Reshaping a minibinder against an ABC transporter ATP-binding protein

The starting design is a 68-residue minibinder that rests its first and third helices against a bacterial ABC transporter ATP-binding protein. All structures and outcomes here are computed, and none has been confirmed by experiment.

Target: MLNVKDLRAGYGQVEALRSVDMEVKKGEIVCLIGNNGAGKTTTLMSISGIVKQRSGTILFNGENIIGLPPHKIVAKGISQVPEGRRIFPTLTVEENLRTGAFLKPKLPKEKYEAVYDLFPRLKERRRQLGGSMSGGEQQMLAIGRAIINDPLLLMLDEPSLGLAPQIIDSIFDAIVTLRNGGLTVLLIEQNANLALEISDRAYVMELGRVALSGHSQELTNNNSIQEIYLGRKGTPQPEDDRVNT

Starting binder: DDDDDEEEPRDALLYKLQEIEYELQASKYDKDVNKEEIKEKLEKILEKFPNNKNIKKAVKLLLSQIDD

The two are predicted to dock like this:
């Protein structure tokens, strides 16, 4: 589905990605985890074409998408849910969902019903303005907008940020439901535990590089990886210069 | 049964709102984002939808985000 090789990206003089290699296979959930500033959002924005200063190879279904503008990348079936929801507060729920549909004069009712089946609260509020909804409902709307035109790859940037635990559970249940329906998912999370729980494989980023990768269950169960990269301690640290691989 | 589809806005220019919003998001990370070009895109949307109140409000809100 997605194959990224030697991806470099930056902002003027700042090199945010220093050589990223990663793969997302059809029908899996892959998570990208690490601390703030590790390059997670820049990786997503480089794949989506929002970051123009990028080089390397990004193959989507065998086609290199480096150099394509965002609207052409989205037309190939890559959708994103950005950090901070980014819904249009003065548009209704239905109008926000419509902004996710490309170049169609009319979106079939079945596309709306698929979103409403996933998020019944959106159907109840379909004529309400996006700005009048709670943060959790706005996140559901952002996901609904991203999936309404049946993407091949869905990318989510910290969808759990700032949400109550019950809403987080609903969002992650919806992601699993979408994956079980055949959707391919790239998930960015700062909270590694939640992301590793639902994903098949993970990439741990540090300082613009992939520091580690593997099956999510292996990363969850590895105490050394937990201590070094995920901030979890299993045993006391030995000395001041003791932190290694 | 609800006839929501009969009152839909034109989808091609609504998609441009989403594209422009992505460009505004990118401006957090790229100082070289051409804000004048974004303003021109938004003004074109206003010209195409002179009678749609919700779209006009969305465009004006995006314009205000450019100017802070």
């Amino acid at each position: 589905m997605l194959n990224v090789k030697d991806l470099r990206a930056g902002y003027g003089q700042v090199e945010a990605l220093r050589s990223v290699d990663m793969e997302v296979k059809k029908g899996e959930i892959v998570c990208l985890i690490g601390n703030n500033g590790a390059g997670k959002t820049t990786t997503l924005m480089s794949i989506s074409g929002i970051v123009k200063q990028r080089s390397g190879t990004i193959l989507f279904n065998g086609e290199n998408i480096i150099g394509l503008p965002p609207h052409k990348i989205v037309a190939k079936g890559i959708s994103q849910v950005p950090e901070g929801r980014r819904i249009f507060p003065t548009l209704t729920v239905e109008e926000n969902l419509r902004t996710g549909a490309f170049l169609k004069p009319k979106l079939p009712k079945e596309k709306y019903e698929a979103v409403y089946d996933l998020f019944p609260r959106l159907k109840e509020r379909r004529r309400q303005l996006g700005g009048s909804m709670s943060g959790g409902e706005q996140q559901m709307l952002a996901i609904g907008r991203a999936i309404i035109n049946d993407p091949l790859l869905l990318m989510l940037d910290e969808p759990s940020l700032g949400l109550a635990p019950q809403i987080i559970d609903s969002i992650f249940d919806a992601i699993v439901t979408l994956r079980n329906g055949g959707l391919t998912v790239l998930l960015i999370e700062q909270n590694a535990n939640l992301a590793l729980e639902i994903s098949d494989r993970a990439y741990v980023m540090e300082l613009g590089r992939v520091a580690l990768s593997g099956h999510s269950q292996e990363l969850t169960n590895n105490n050394s990886i937990q201590e070094i990269y995920l901030g979890r301690k299993g045993t006391p640290q030995p000395e001041d210069d003791r932190v290694n691989t | 049964d609800d006839d929501d589809d009969e009152e839909e806005p034109r989808d091609a220019l609504l998609y441009k709102l989403q594209e422009i919003e992505y460009e505004l998001q990118a401006s957090k990370y790229d100082k070289d984002v051409n804000k004048e070009e974004i303003k021109e895109k938004l003004e074109k949307i206003l010209e195409k939808f002179p009678n749609n109140k919700n779209i006009k409000k969305a465009v004006k809100l995006l314009l205000s985000q450019i100017d802070d």

Helix 1 makes most of the contacts, from L14, which lies against target L91, R98 and T99, to Y29, against target Y11 and M45. Helix 3 meets the target loop holding P89, T90 and L91. Each variant makes several replacements in the best binder so far, called the reference, and is compared with it.

Q: Is there any binding benefit from D to K at position 1, E to A at 21 and A to K at 26?

A: None. They are a large predicted liability, leaving no reliable bound structure. Alanine cannot keep position 21's salt bridge to target R86, and lysine at 26 brings a charge beside the target's hydrophobic I50. Either could hurt.

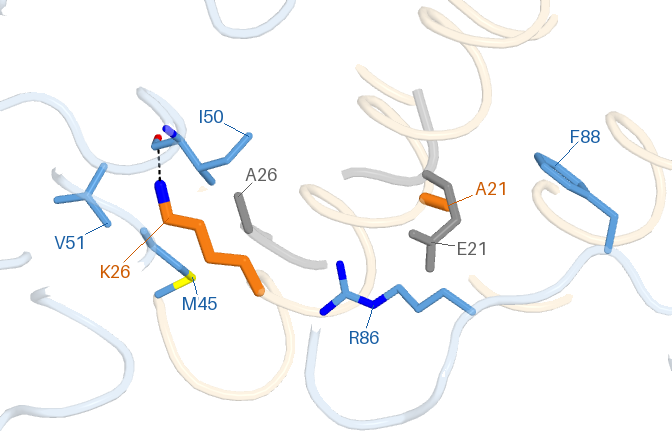
A to K at 26 and E to A at 21 near target I50, R86 and F88, with old side chains gray, new ones orange and target residues blue. Here and below, any dashes link polar atoms that lie close in one sampled model; the description keeps to bonds found in a majority of the models.

Q: Would Q to A at position 18, K to Q at 28 and A to R at 58 make binding worse or better?

A: Far worse, the prediction says, and the binder's placement becomes uncertain. A like charge near target R86 goes, but so does the side chain that hydrogen-bonds to target R145. Arginine may also crowd target L91, where alanine fits.

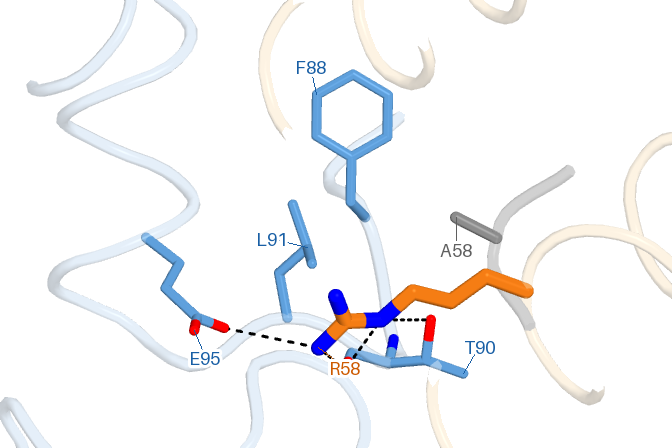
A to R at 58 beside target T90 and L91.

Q: Do L to I at position 17, E to M at 21 and K to I at 28 make a better or a worse binder?

A: A much worse predicted binder, with no dependable pose. Methionine gives up the charge pairing with target R86, and branched isoleucine may fit target F88 less well than leucine at 17.

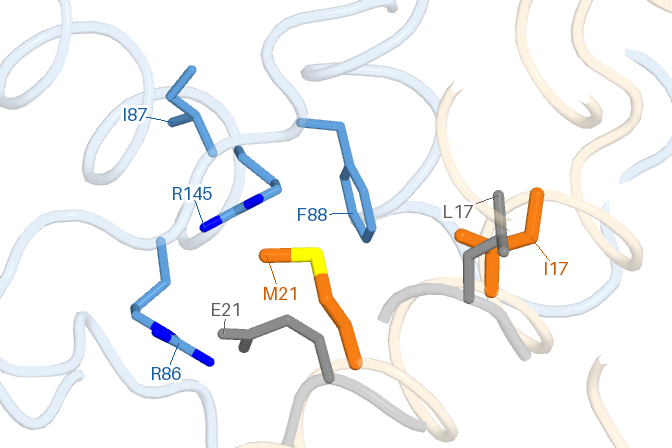
E to M at 21 and L to I at 17, overlaid on the reference pose near target R86 and F88.

Q: With Y to S at position 15, E to Q at 21 and Q to E at 65, does the variant bind less or more avidly?

A: More avidly, as modelled, so it becomes the reference. Binder Q21 still lies against target R86 and F88 and now hydrogen-bonds to the arginine's backbone, while binder E65 takes over the salt bridge. Holding that arginine from two helices may explain the gain, though no replacement is tested alone. Binder S15 keeps contact with target F102 but not H71, and binder Q25 now reaches target I50.

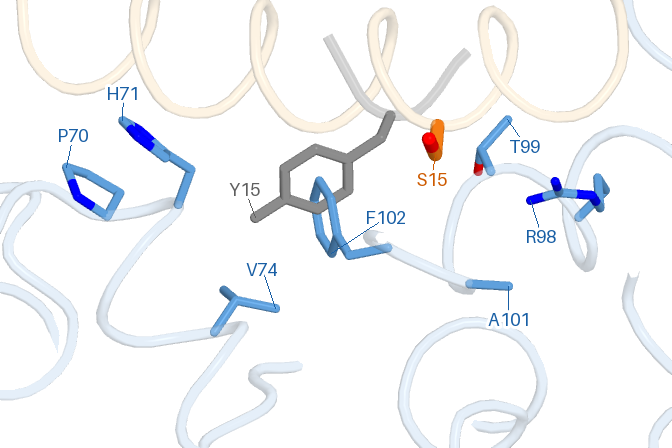
Y to S at 15 near target H71 and F102.

Q: Any benefit from L to F at position 14, L to Y at 17, E to D at 19 and Y to N at 29?

A: No, predicted binding falls sharply and no clear complex emerges. The new rings may be too bulky beside target R98 and F88, aspartate may fall short of target H71, and asparagine offers target Y11 and M45 little surface.

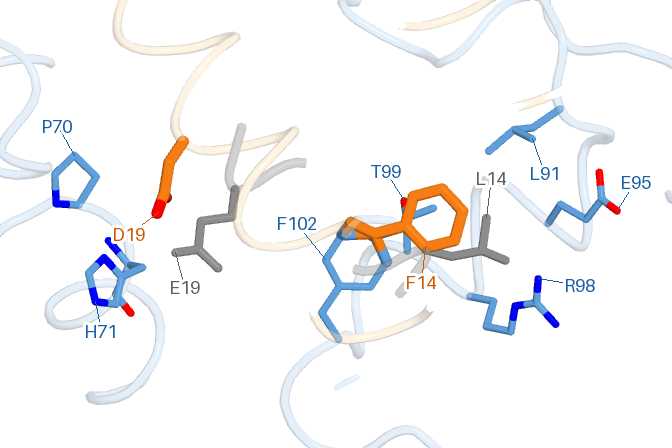
L to F at 14 and E to D at 19 near target H71, R98 and F102.

Q: Hypothetically, would E to L at position 8, E to Q at 19, Y to E at 22 and Y to V at 29 weaken or strengthen binding?

A: They greatly weaken predicted binding, and the new contacts cannot be trusted. Two interface rings disappear together. Glutamate at 22 seems a poor match for target P70 and F102, the nonpolar residues its predecessor touches.

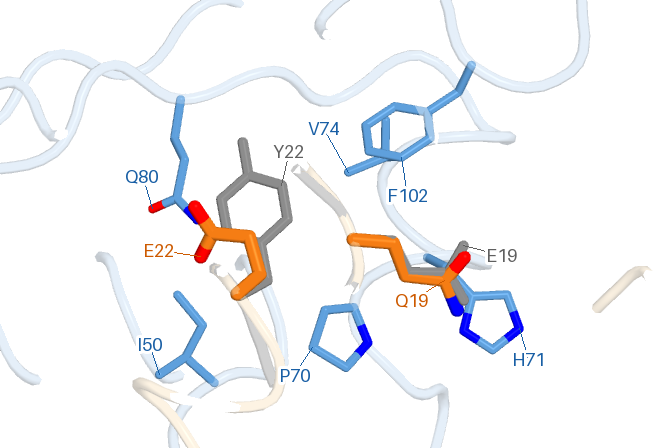
Y to E at 22 and E to Q at 19, overlaid on the reference pose near target P70, H71 and F102.

Q: Is the binder better or worse with E to R at position 8, S to D at 15, E to F at 19 and N to Q at 54?

A: Far worse in the prediction, with no settled placement. Arginine may repel target K106, and phenylalanine cannot keep position 19's hydrogen bond to target H71.

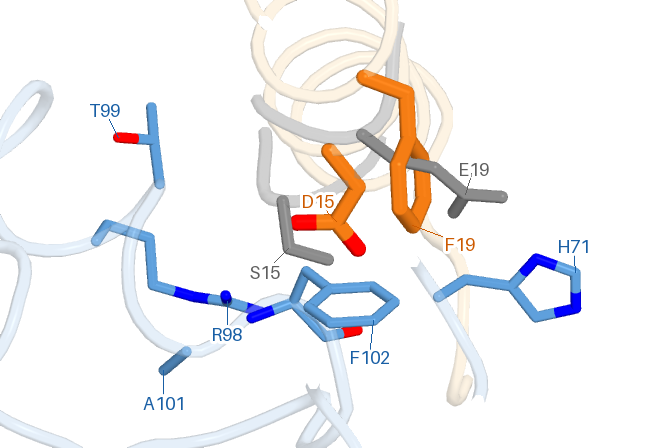
S to D at 15 and E to F at 19 near target H71, R98 and F102.

Q: Does a variant with S to N at position 15, E to Y at 19 and Q to M at 25 bind less or more avidly than the reference?

A: Less avidly, by prediction. Positions 15 and 19 still touch target F102, but the hydrogen bond to target H71 is gone, and position 25 leaves target I50 for P82 and R86. Either change could account for the decline.

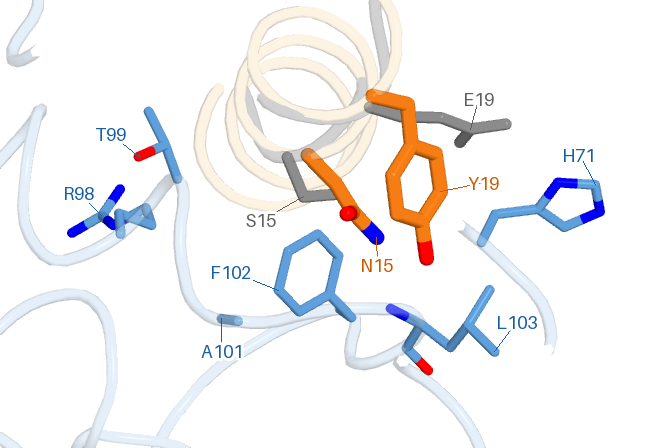
S to N at 15 and E to Y at 19 near target H71 and F102.

Q: Does binding gain from E to L at position 8, N to S at 54, K to H at 57 and E to Q at 65?

A: No, the computed loss is large and the pose unreliable. Glutamine at 65 cannot form the salt bridge to target R86, and changing 54 and 57 may disturb their hold on target T90.

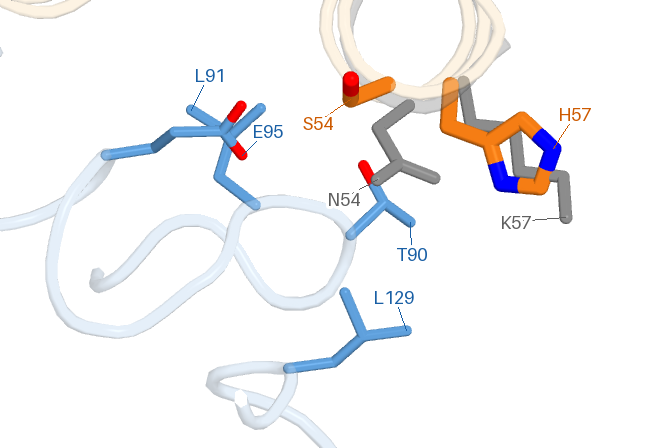
N to S at 54 and K to H at 57, overlaid on the reference pose near target T90 and L91.

Q: Would A to P at position 12, E to M at 19 and Q to V at 25 make binding worse or better?

A: Much worse, as modelled, and the binder shifts. Position 19 trades target H71 and F102 for P70, position 25 moves from target I50 to R86, and binder D30 loses target K52. Proline may also distort helix 1.

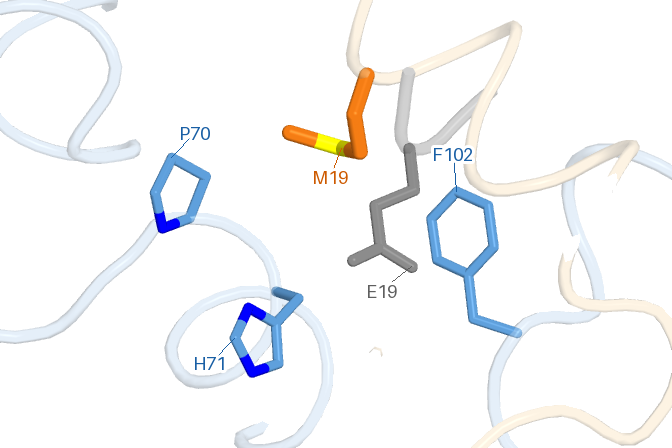
E to M at 19 near target P70, H71 and F102.

Q: Do A to L at position 26, Y to F at 29 and E to T at 65 yield a better or a worse binder?

A: A far worse one is predicted, without a convincing bound arrangement. The first two replacements suit their hydrophobic surroundings in principle, so losing the charge opposite target R86 is a plausible cause, though it is not isolated.

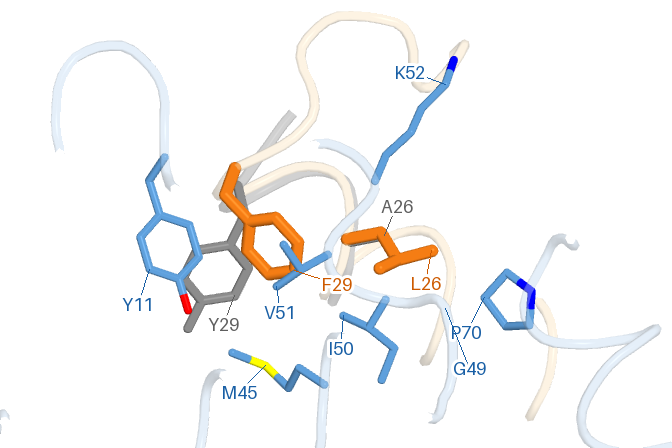
Y to F at 29 and A to L at 26, overlaid on the reference pose near target Y11, M45 and I50.

Q: Is binding less or more avid with L to K at position 17, Y to L at 22, K to R at 57 and E to D at 65?

A: It is expected to be far less avid, and the pose is unresolved. Lysine puts a charge against target F88, while the shorter aspartate may struggle to reach target R86.

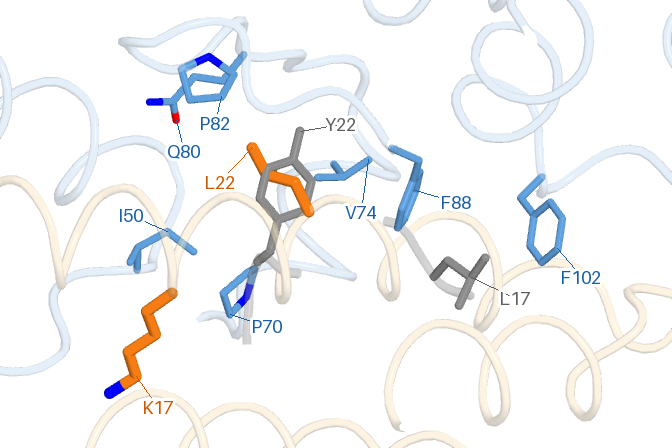
Y to L at 22 and L to K at 17 near target P70, F88 and F102.

Q: Any benefit from E to D at position 8, E to Y at 19, Q to N at 21 and A to V at 58?

A: None. The predicted cost is large. Binder N21 adds hydrogen bonds to target R86, and binder V58 reaches target F88, but the pose shifts. Positions 8, 14 and 19 lose target K106, E95 and H71 respectively, and position 18 loses target T99 and R145. The local gains apparently cannot make up for this.

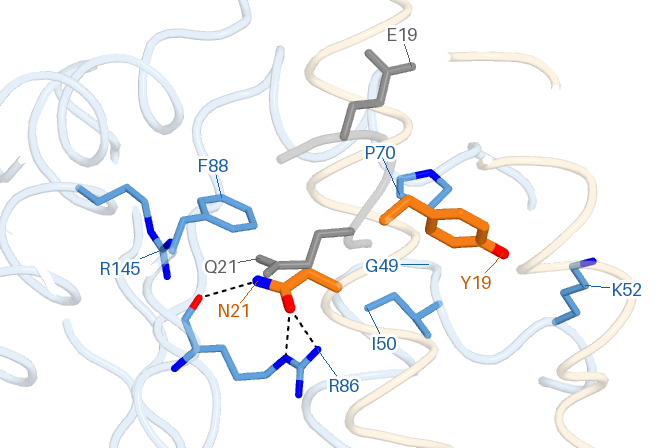
Q to N at 21 and E to Y at 19 near target I50, P70 and R86.

Q: Would E to G at position 19, L to K at 61 and L to I at 62 hinder or help binding?

A: They hinder predicted binding badly, leaving the placement in doubt. Glycine removes the side chain that meets target H71 and F102 and may loosen the helix. Isoleucine could also alter the fit against target F88.

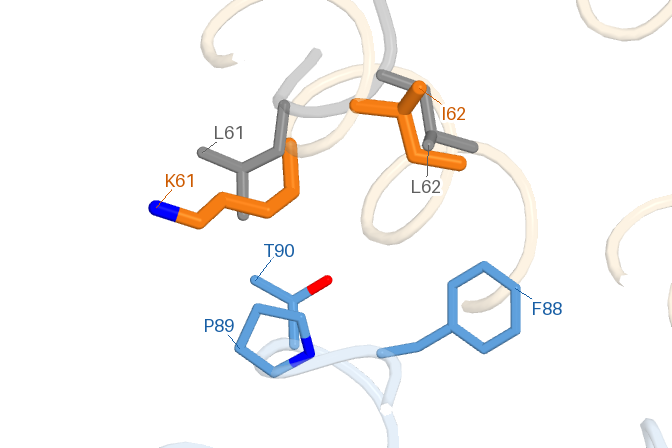
L to K at 61 and L to I at 62 near target F88, P89 and T90.

Q: Do P to A at position 9, Q to G at 18 and Y to L at 22 turn this into a better or a worse binder?

A: A better predicted binder, and the new reference. Position 22 keeps target P70 and F102 and exchanges Q80 for I50, a natural partner for leucine. Binder R10 gains target E95 and binder D32 pairs with target K52, although binder A26 draws away from target I50. Glycine gives up most of position 18's packing, so its contacts do not explain the gain. Position 9 makes no lasting contact, but removing proline may steady the helix.

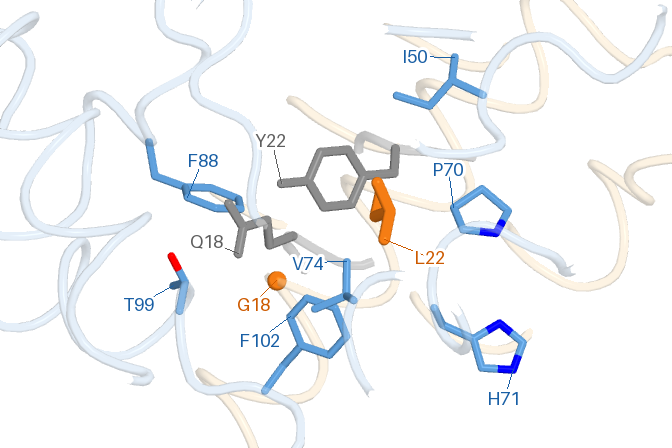
Y to L at 22 and Q to G at 18 near target I50, P70, T99 and F102.

Q: With L to A at position 13, E to M at 23, A to W at 26 and S to E at 64, is binding less or more avid?

A: More avid in the prediction, so all four carry forward. Alanine at 26 only grazes target I50 and P70, whereas tryptophan covers both and adds P69. The other three positions have no consistent target contact, making tryptophan the likeliest contributor, though unproven. Binder R10 loses its packing against target E95, as does binder L22 against target I50.

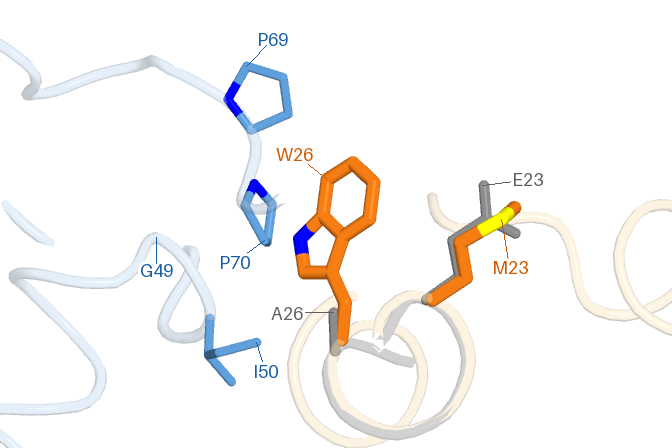
A to W at 26 and E to M at 23 with target I50, P69 and P70.

Q: Is there any benefit from L to K at position 14, Q to V at 25, N to D at 54 and K to Y at 57?

A: No, they are a severe predicted liability, with no trustworthy pose. Lysine probably suits the niche between target L91, E95, R98 and T99 less well than leucine, and two of target T90's partners change too.

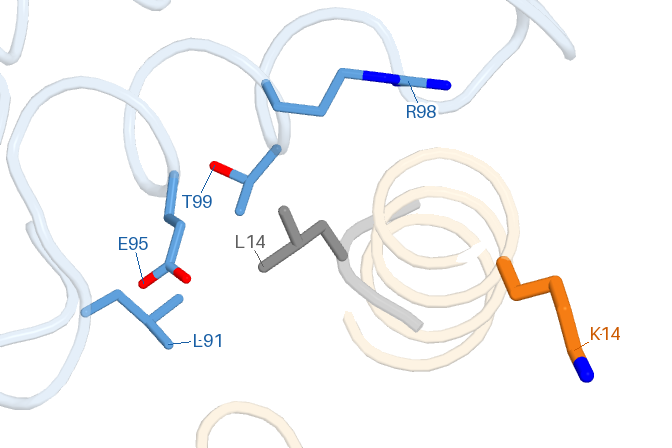
L to K at 14, overlaid on the reference pose near target L91, E95, R98 and T99.

The best design overall is the variant that introduces W26, and its predicted binding is far better than the start's. It carries A9, A13, S15, G18, Q21, L22, M23, W26, E64 and E65.

Final binder: DDDDDEEEARDAALSKLGEIQLMLQWSKYDKDVNKEEIKEKLEKILEKFPNNKNIKKAVKLLLEEIDD

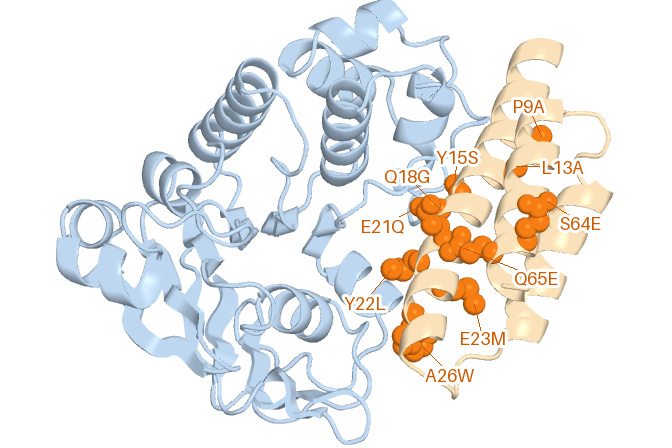
The final complex, with the target pale blue, the binder pale orange and side chains that differ from the start as orange spheres.

The predictions favor a binder with hydrophobic side chains along helix 1: leucine at 14 against target L91 and T99, at 17 against target F88 and at 22 against target P70 and F102. Broad rings follow, with tryptophan at 26 over target I50, P69 and P70, and tyrosine at 29 against target Y11 and M45. On helix 3, binder N54 and a small A58 make backbone hydrogen bonds with target T90, while leucines at 61 and 62 cover target P89 and F88.

Around this core, they favor matched polar partners, notably glutamine at 21 for the backbone of target R86 and glutamate at 65 for its charge. Binder E8 pairs with target K106, binder R10 with target E95, binder D11 with target R98, and binder D30 and D32 with target K52.

They disfavor charges at 14, 17, 22 and 26, extra bulk at 58 and proline at 12. Every variant that replaces binder E19, Y29 or E65 also fares worse. Because the replacements always come in groups, each of these preferences remains an inference.